Student: The target is xylulose kinase from Spirochaetota, possibly just one domain of it: MNCTVASEQIRMLFGMSIEDMNYSAAMAPIGAEGIVVLPFFNGERIPNLPQGKAGILGGTATNFSKENIARAAMEAAIFGMRIGLESFKRLGFPACEIRLTGGGAKSALWREIAANVTGLPVHVPKEEEAAALGAALQALWCYECIQRSRPVEIETIVDKHVNFDEGSNVEPEKLKVMKYEAAYAEYEKYLGALTPLYR

The starting nanobody is: QVQLQESGGGLVQAGGSLRLSCAASRSISDFNEMNWYRQPPGMQRELVATISRNDNTDYADSVKGRFTISRDRARNTVYLQMNSLKPEDTGVYYCNAEGYDYGGETKDNYWGQGTQVTVSS

Modelled complex:
Amino acid sequence: MNCTVASEQIRMLFGMSIEDMNYSAAMAPIGAEGIVVLPFFNGERIPNLPQGKAGILGGTATNFSKENIARAAMEAAIFGMRIGLESFKRLGFPACEIRLTGGGAKSALWREIAANVTGLPVHVPKEEEAAALGAALQALWCYECIQRSRPVEIETIVDKHVNFDEGSNVEPEKLKVMKYEAAYAEYEKYLGALTPLYR
Amino acid sequence: QVQLQESGGGLVQAGGSLRLSCAASRSISDFNEMNWYRQPPGMQRELVATISRNDNTDYADSVKGRFTISRDRARNTVYLQMNSLKPEDTGVYYCNAEGYDYGGETKDNYWGQGTQVTVSS
């Protein structure tokens, strides 16, 4: 899942730098005053909407601002992640933390949104090491599986070789988590209402 | 750097009122959020009220309808009006200011020294 597609489309639509996008989104409150972005610019696999389209919903004359739309685009990526996490939880695999990588992990606001929408702590591997080490760990994991003729758990290898930027760690805050429960419910309402159109 | 100084704490009987003030050493318009936190005895610090740059406010459920956050940009001061106080509101109250750098990679986070609020039954 590419968490940045909707944010990049919105950023380019308004002609903003990455810094302008982050700044604009930070100016808006949690829940973007009721603006909801459905981020399916390239369809979506979770939920399974290969014909899904993007949408900007909930707009009024007073809330249809660059700041609210930018905020809603960043929130939508994490709302989508939460849908997936809740599906795994129902299958008996609850997550206990979020690990962010890539360009979005540089945004302090995005890290806070991730923590407060999911209610889980957020950790960021050091970006340069995570990209290079990821490729090396995949190769090592594949080699170990072949040599042993059995699966080797990737977590064992990752725990030994990945460093984290502890300065970027974010803990969820109860008040903000509660506010995001309301915003997430609104996102789900729009998603549910539009899902029949995407089939 | 930014200094935040709380005042207005004290001892008050249940049902009474207090108004906390937080004076900032520079313009409070520079921050994305100004917050009040409290730390009850033996418990972790918790967010009580927030006011965003756009004057949007929000409150913990335990204080909704009783507490009001406000600010005076001319005086660089944030207030917490606390009405209908309960013994459960006892704790150290901290003023907090949050802002993102322009690039959005870091969050600046400034704290006051705290002011004690004690509500007797």

Tutor: Every structure and outcome here is predicted by a model, and none is measured.

Student: Numbering each chain sequentially, what happens when the binder's glycine 104, in CDR3, goes to histidine?

Tutor: Computed binding stays about level, so the starting design remains the current lead. Gly104 makes a backbone hydrogen bond with target Ala108. His104 has no steady contact, but binder Glu105 takes over that bond, which may compensate.

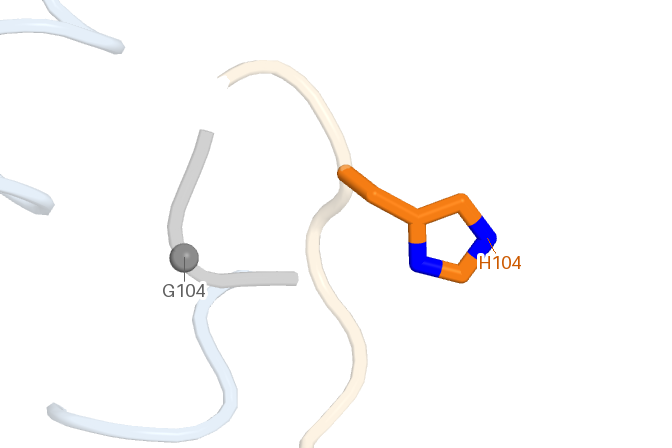
Glycine 104 to histidine, with old side chains gray, new ones orange and target residues blue, though none is close enough to appear here. Throughout, dashed lines are the polar contacts of just the one model drawn; a bond that most other predictions lack is treated as absent in the text.

Student: How about tyrosine 59 to valine in CDR2, with tyrosine 102 to threonine in CDR3?

Tutor: The modelled interface holds roughly steady, and the lead stands. Position 59 only grazes target Leu175 either way. Tyr102 lies against target Glu19 and Tyr23 and hydrogen-bonds to Asp20, while threonine hardly reaches that patch. The ring therefore seems dispensable in this pairing.

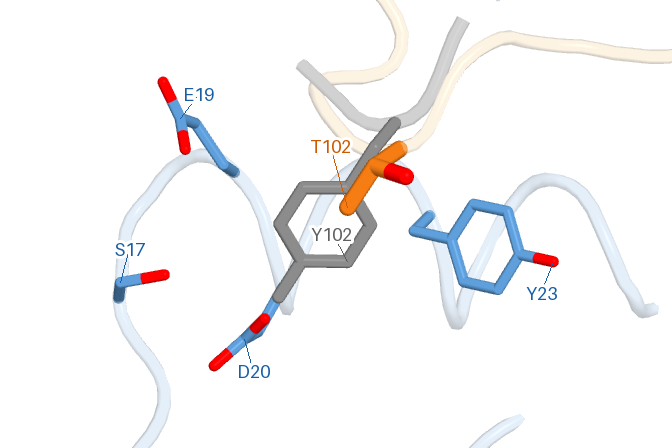
Tyrosine 102 to threonine, beside target Ser17, Glu19, Asp20 and Tyr23.

Student: And glutamate 33 to asparagine in CDR1, with tyrosine 102 to tryptophan?

Tutor: Computed binding drops sharply, with no reliable placement of the binder. Asparagine lacks the charge for binder Glu33's salt bridge to target Lys176, and tryptophan is bulkier than Tyr102. Either could be responsible.

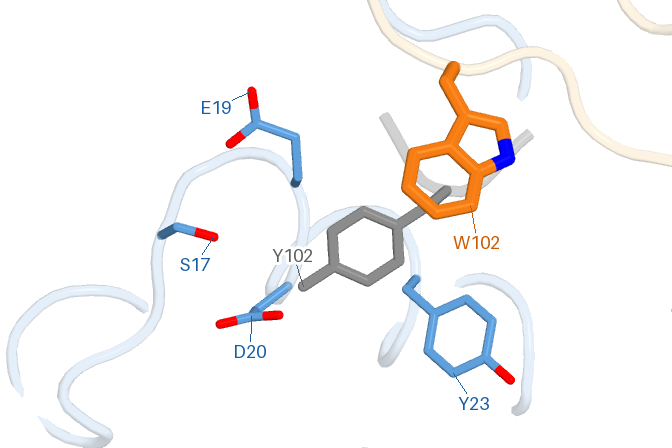
Tyrosine 102 to tryptophan, overlaid on the earlier pose near target Ser17, Glu19, Asp20 and Tyr23.

Student: What does aspartate 101 to proline do in CDR3?

Tutor: The modelled interface improves, making this the current lead. Asp101 has no steady contact, and proline only brushes target Tyr23. Elsewhere, binder Leu47, Asp58 and Tyr102 gain packing against target Glu173, Leu175 and Asp20, respectively. Proline restricts the backbone, so it may hold the loop in a useful shape.

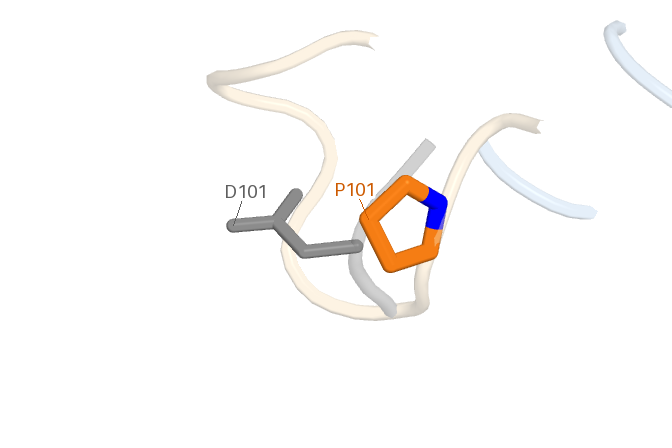
Aspartate 101 to proline, with no target residue near enough to draw.

Student: Next is asparagine 32 to aspartate in CDR1, with aspartate 58 to threonine in CDR2.

Tutor: Computed binding goes down steeply, and the pose becomes uncertain. In the lead, Asn32 hydrogen-bonds to the backbone of target Ala26, and Asp58 forms a salt bridge with target Lys179. The replacements remove a hydrogen-bond donor at one site and a charge at the other, and their effects can't be separated.

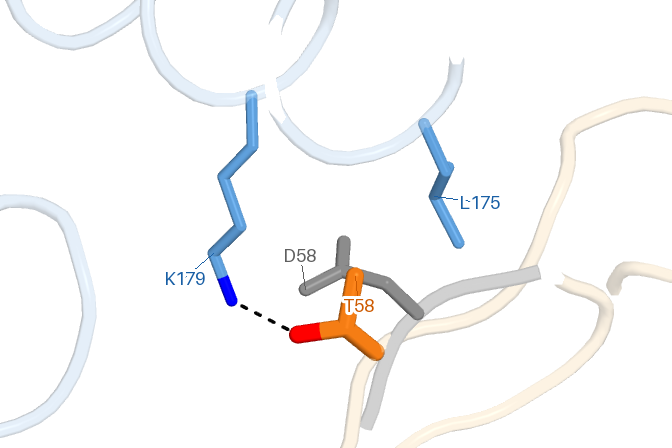
Aspartate 58 to threonine, near target Leu175 and Lys179.

Student: What about tyrosine 102 to asparagine, with glycine 104 to arginine?

Tutor: The modelled interface deteriorates badly, leaving no trustworthy pose. The lead's Tyr102 hydrogen-bonds to target Ser17 and Asp20, and Gly104 to the backbone of target Ala108. Since threonine was tolerated at 102, losing the ring is an incomplete explanation, and the long, charged arginine may contribute.

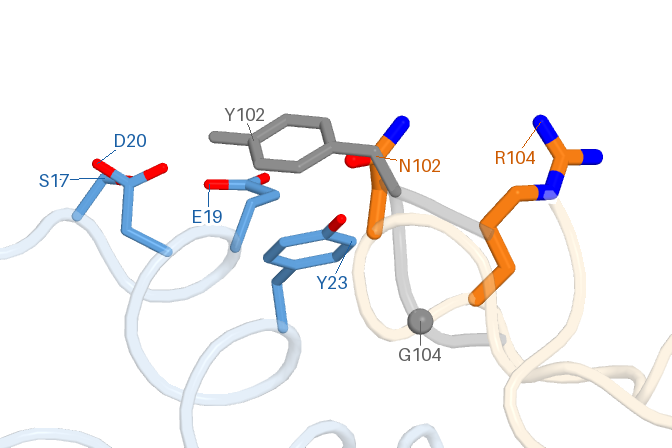
Tyrosine 102 to asparagine and glycine 104 to arginine, with target Ser17, Glu19, Asp20 and Tyr23.

Student: Within CDR2, how do serine 52 to aspartate and asparagine 56 to glutamate fare?

Tutor: Computed binding hardly moves, so the lead is unchanged. Position 52 skims target Pro29 before and after. Position 56 trades faint contact with target Pro29 and Glu33 for faint contact with Lys179. Neither new acid forms a salt bridge.

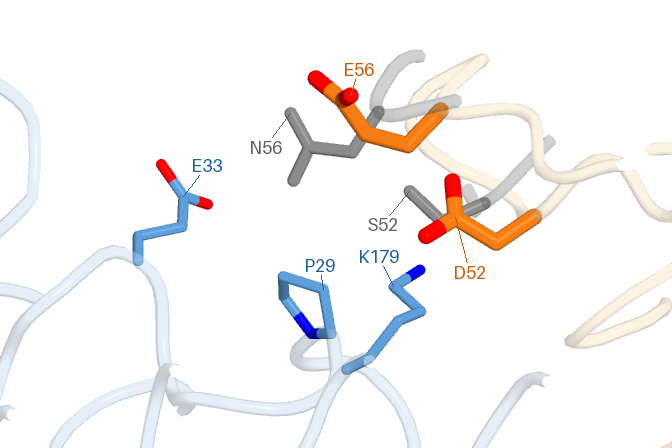
Asparagine 56 to glutamate and serine 52 to aspartate, near target Pro29, Glu33 and Lys179.

Student: And glycine 103 to arginine, in CDR3?

Tutor: Computed binding goes down. Gly103 lightly touches target Glu19, but arginine finds no steady partner despite that nearby acid. Binder Gly104 also loses its backbone bond to target Ala108, suggesting that this turn prefers glycine's flexibility.

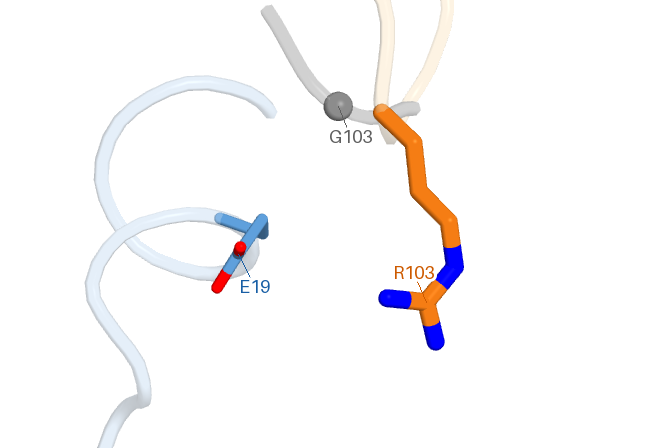
Glycine 103 to arginine, near target Glu19.

Student: What follows from asparagine 32 to leucine, with glutamate 33 to threonine?

Tutor: The modelled interface deteriorates. Leu32 rests against target Ala26 and Met27 but gives up the hydrogen bond to Ala26, and Thr33 loses the salt bridge to target Lys176. The added nonpolar contact apparently doesn't repay those polar losses.

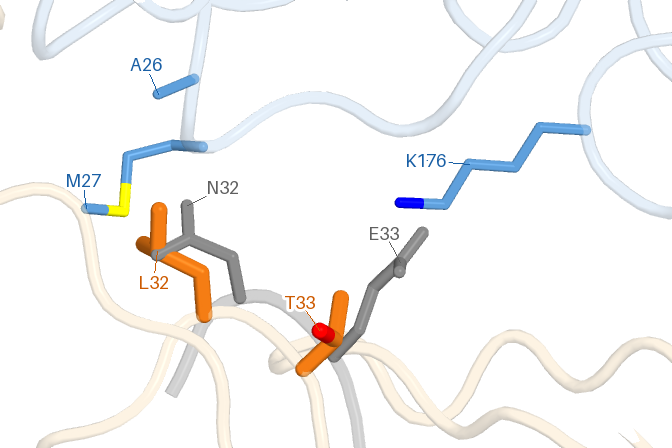
Asparagine 32 to leucine and glutamate 33 to threonine, with target Ala26, Met27 and Lys176.

Student: Suppose tyrosine 102 goes to tryptophan and glycine 103 to alanine?

Tutor: Computed binding falls a long way, and no dependable pose emerges. Both replacements add bulk where the lead meets target Glu19, so crowding is plausible. Tryptophan at 102 now appears in two large declines, though never alone.

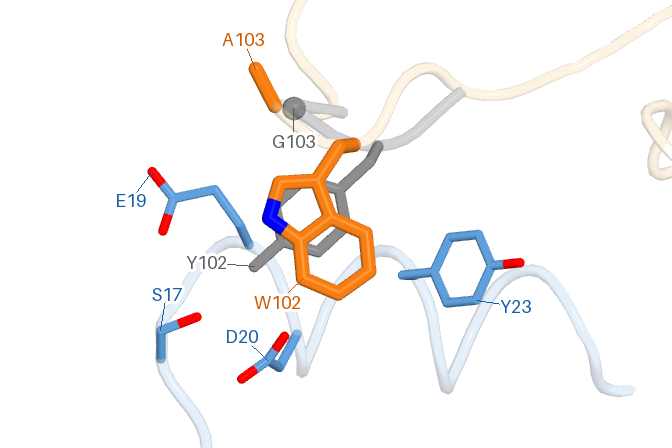
Tyrosine 102 to tryptophan and glycine 103 to alanine, near target Ser17, Glu19, Asp20 and Tyr23.

Student: How about glycine 99 to lysine and threonine 106 to tyrosine, both in CDR3?

Tutor: Computed binding goes up, and both join Pro101 in the current lead. Position 99 has no steady contact either way. Thr106 only grazes target Ala108, whereas the longer tyrosine hydrogen-bonds to target Asp165 and lies against Gly167. This round alone can't say which replacement matters.

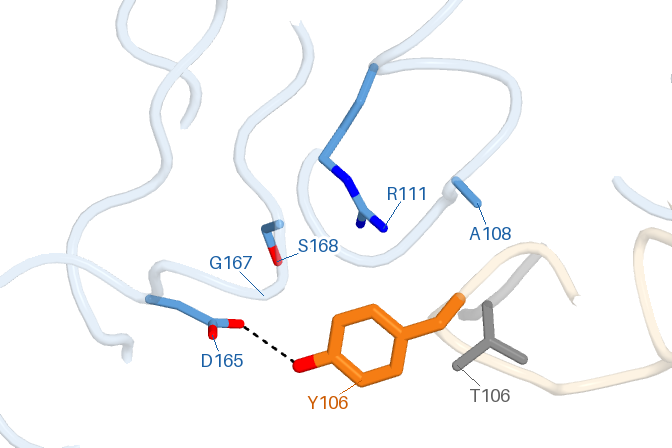
Threonine 106 to tyrosine, with target Ala108, Arg111, Asp165, Gly167 and Ser168.

Student: Then arginine 53 to methionine in CDR2, with tyrosine 100 to tryptophan in CDR3?

Tutor: The modelled interface deteriorates severely. Met53 keeps the packing on target Met27. Trp100 still covers target Ala26, Ala108 and Leu109, and adds Glu112. Binder Asn56 loses its contacts with target Pro29 and Glu33, and binder Glu105 leaves target Lys106. The larger ring might shift the binder, but neither replacement is isolated.

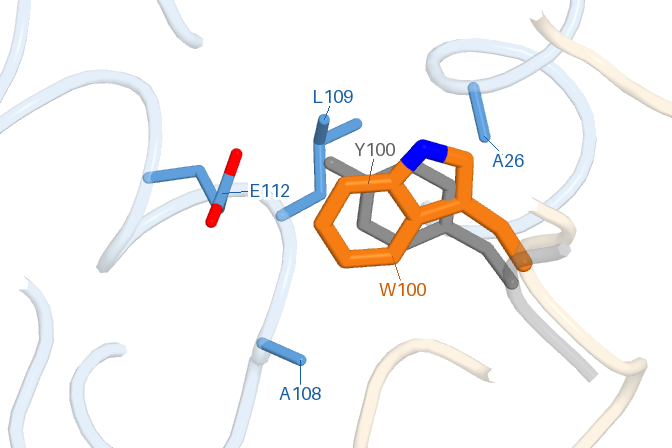
Tyrosine 100 to tryptophan, among target Ala26, Ala108, Leu109 and Glu112.

Student: What about asparagine 54 to aspartate and aspartate 58 to tryptophan, in CDR2?

Tutor: Computed binding plunges, and the binder has no convincing placement. Asn54 sits against target Glu33, where an aspartate could be repelled. Tryptophan at 58 cannot keep the salt bridge to target Lys179. Both could hurt.

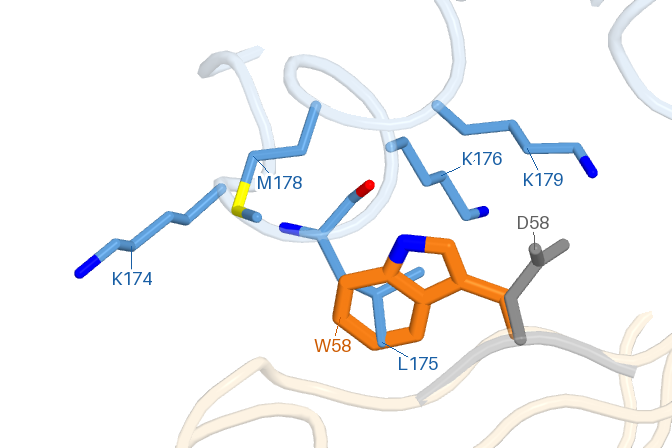
Aspartate 58 to tryptophan, overlaid on the earlier pose near target Lys174, Leu175, Lys176, Met178 and Lys179.

Student: And tyrosine 100 to arginine by itself?

Tutor: Computed binding goes far down. Arginine gains a salt bridge to target Glu112 and still touches Ala26, but loses the packing on Ala108 and Leu109. Binder Tyr106 also loses its contacts. This nonpolar patch seems to need the ring more than it needs a charge pair beside it.

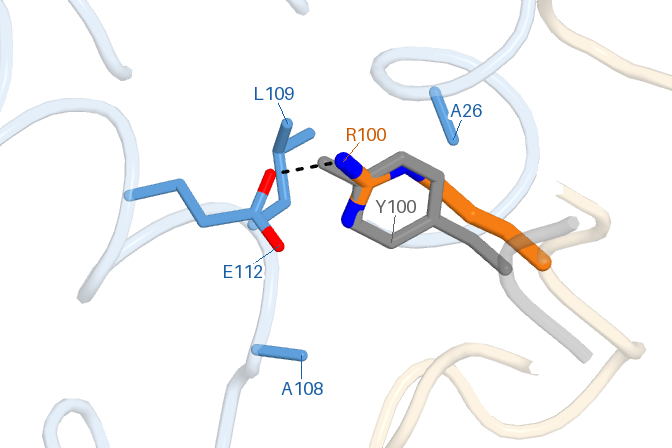
Tyrosine 100 to arginine, among target Ala26, Ala108, Leu109 and Glu112.

Student: What happens with glutamate 33 to glutamine and aspartate 58 to glutamine?

Tutor: The modelled interface deteriorates. Gln33 scarcely touches target Lys176. Gln58 still packs against target Leu175 and Lys179, and adds a hydrogen bond to the Leu175 backbone. Both salt bridges are gone, however, which suggests that charge matters opposite these lysines.

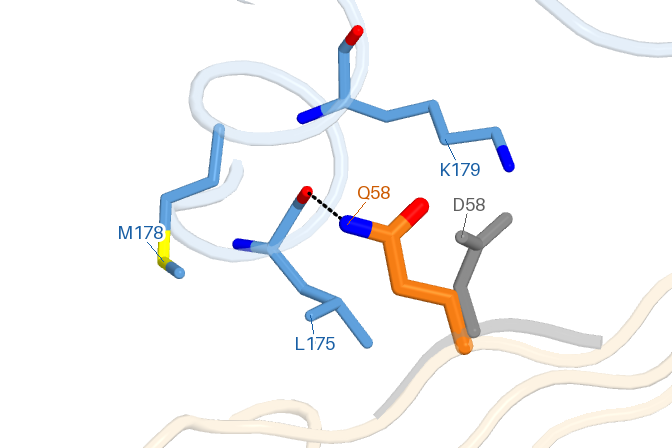
Aspartate 58 to glutamine, with target Leu175, Met178 and Lys179.

Student: How does lysine 107 to proline fare in CDR3?

Tutor: Computed binding goes down heavily, with no credible pose. Lys107 forms a salt bridge with target Glu112, despite lying near the like-charged target Lys176. Proline removes that bridge and constrains the backbone, and either effect might explain the decline.

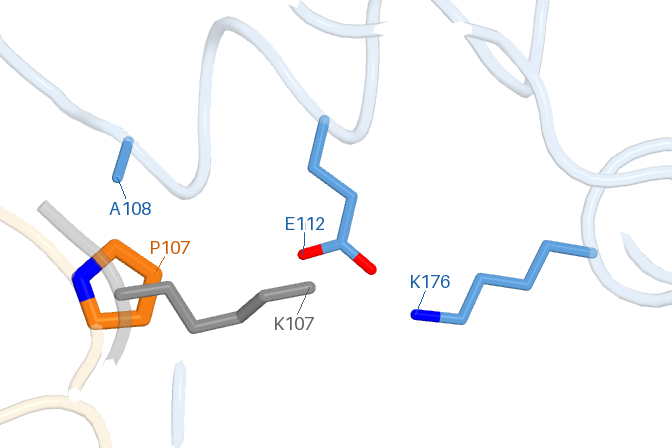
Lysine 107 to proline, near target Ala108, Glu112 and Lys176.

Student: What if tyrosine 106 goes back to threonine?

Tutor: Computed binding is essentially unchanged, and the lead keeps tyrosine. The contacts with target Asp165 and Gly167 vanish, while binder Gly104 regains its backbone bond to target Ala108. This points to Lys99 as the likelier source of the earlier gain, although its contacts don't explain why.

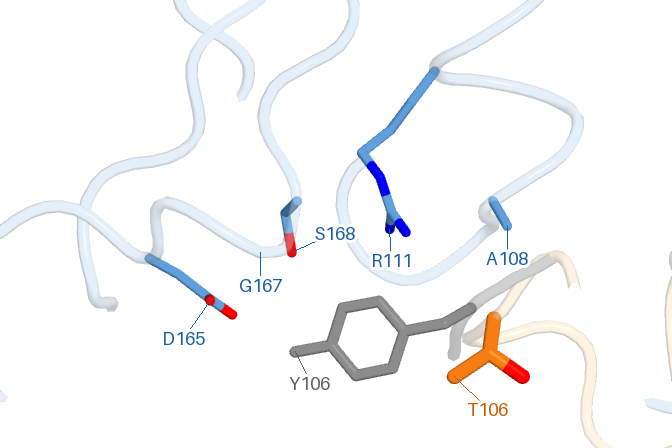
Tyrosine 106 to threonine, with target Ala108, Arg111, Asp165, Gly167 and Ser168.

Student: And asparagine 56 to valine, with glycine 104 to serine?

Tutor: The modelled interface improves, and both enter the current lead. Val56 keeps the packing on target Pro29 but drops the hydrogen bond to target Glu33. Ser104 has no steady contact, where glycine grazed target Lys106. Valine may suit the nonpolar proline ring, but the contacts don't settle which replacement helps.

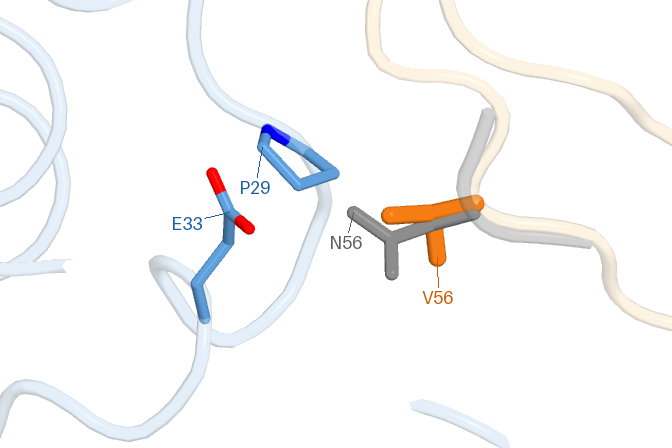
Asparagine 56 to valine, near target Pro29 and Glu33.

Student: Which design is best overall?

Tutor: That one, carrying Val56, Lys99, Pro101, Ser104 and Tyr106. Its computed binding is far above the starting design's, and its interface is predicted with confidence: QVQLQESGGGLVQAGGSLRLSCAASRSISDFNEMNWYRQPPGMQRELVATISRNDVTDYADSVKGRFTISRDRARNTVYLQMNSLKPEDTGVYYCNAEKYPYGSEYKDNYWGQGTQVTVSS

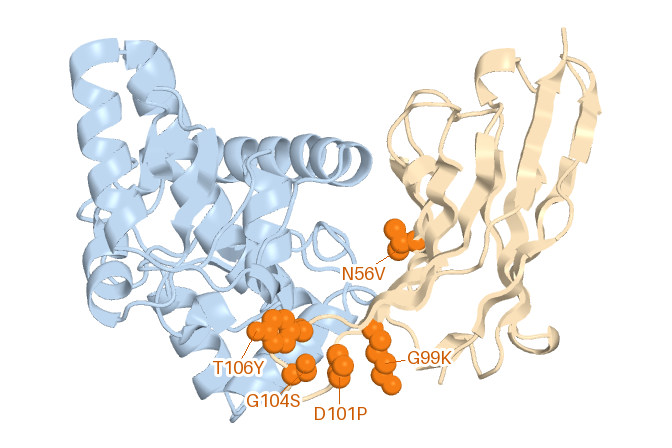
The final complex, with the target pale blue, the binder pale orange and side chains that differ from the start as orange spheres.

Student: So what does this target want from a binder?

Tutor: The predictions favor tyrosine at binder position 100, over target Ala26, Ala108 and Leu109, and lysine at 107, facing target Glu112. Single replacements support both. They also favor acids opposite the target's lysines: binder Glu33 and Glu98 at Lys176, and binder Asp58 at Lys179. That evidence is less direct, since 33 and 58 only change in paired replacements and 98 never changes.

Around this core, the favored binder has Asn32 bonding to the backbone of target Ala26, Leu47 against target Leu175, and Val56 on target Pro29. In CDR3, Pro101, Gly103 and probably Lys99 seem to help indirectly, perhaps through loop shape, while the tyrosines at 102 and 106 can each give way to threonine in the settings tried.

The predictions argue against arginine at 100 or 103, proline at 107 and, less certainly, tryptophan at 100 or 102 and removing the acids at 33 and 58.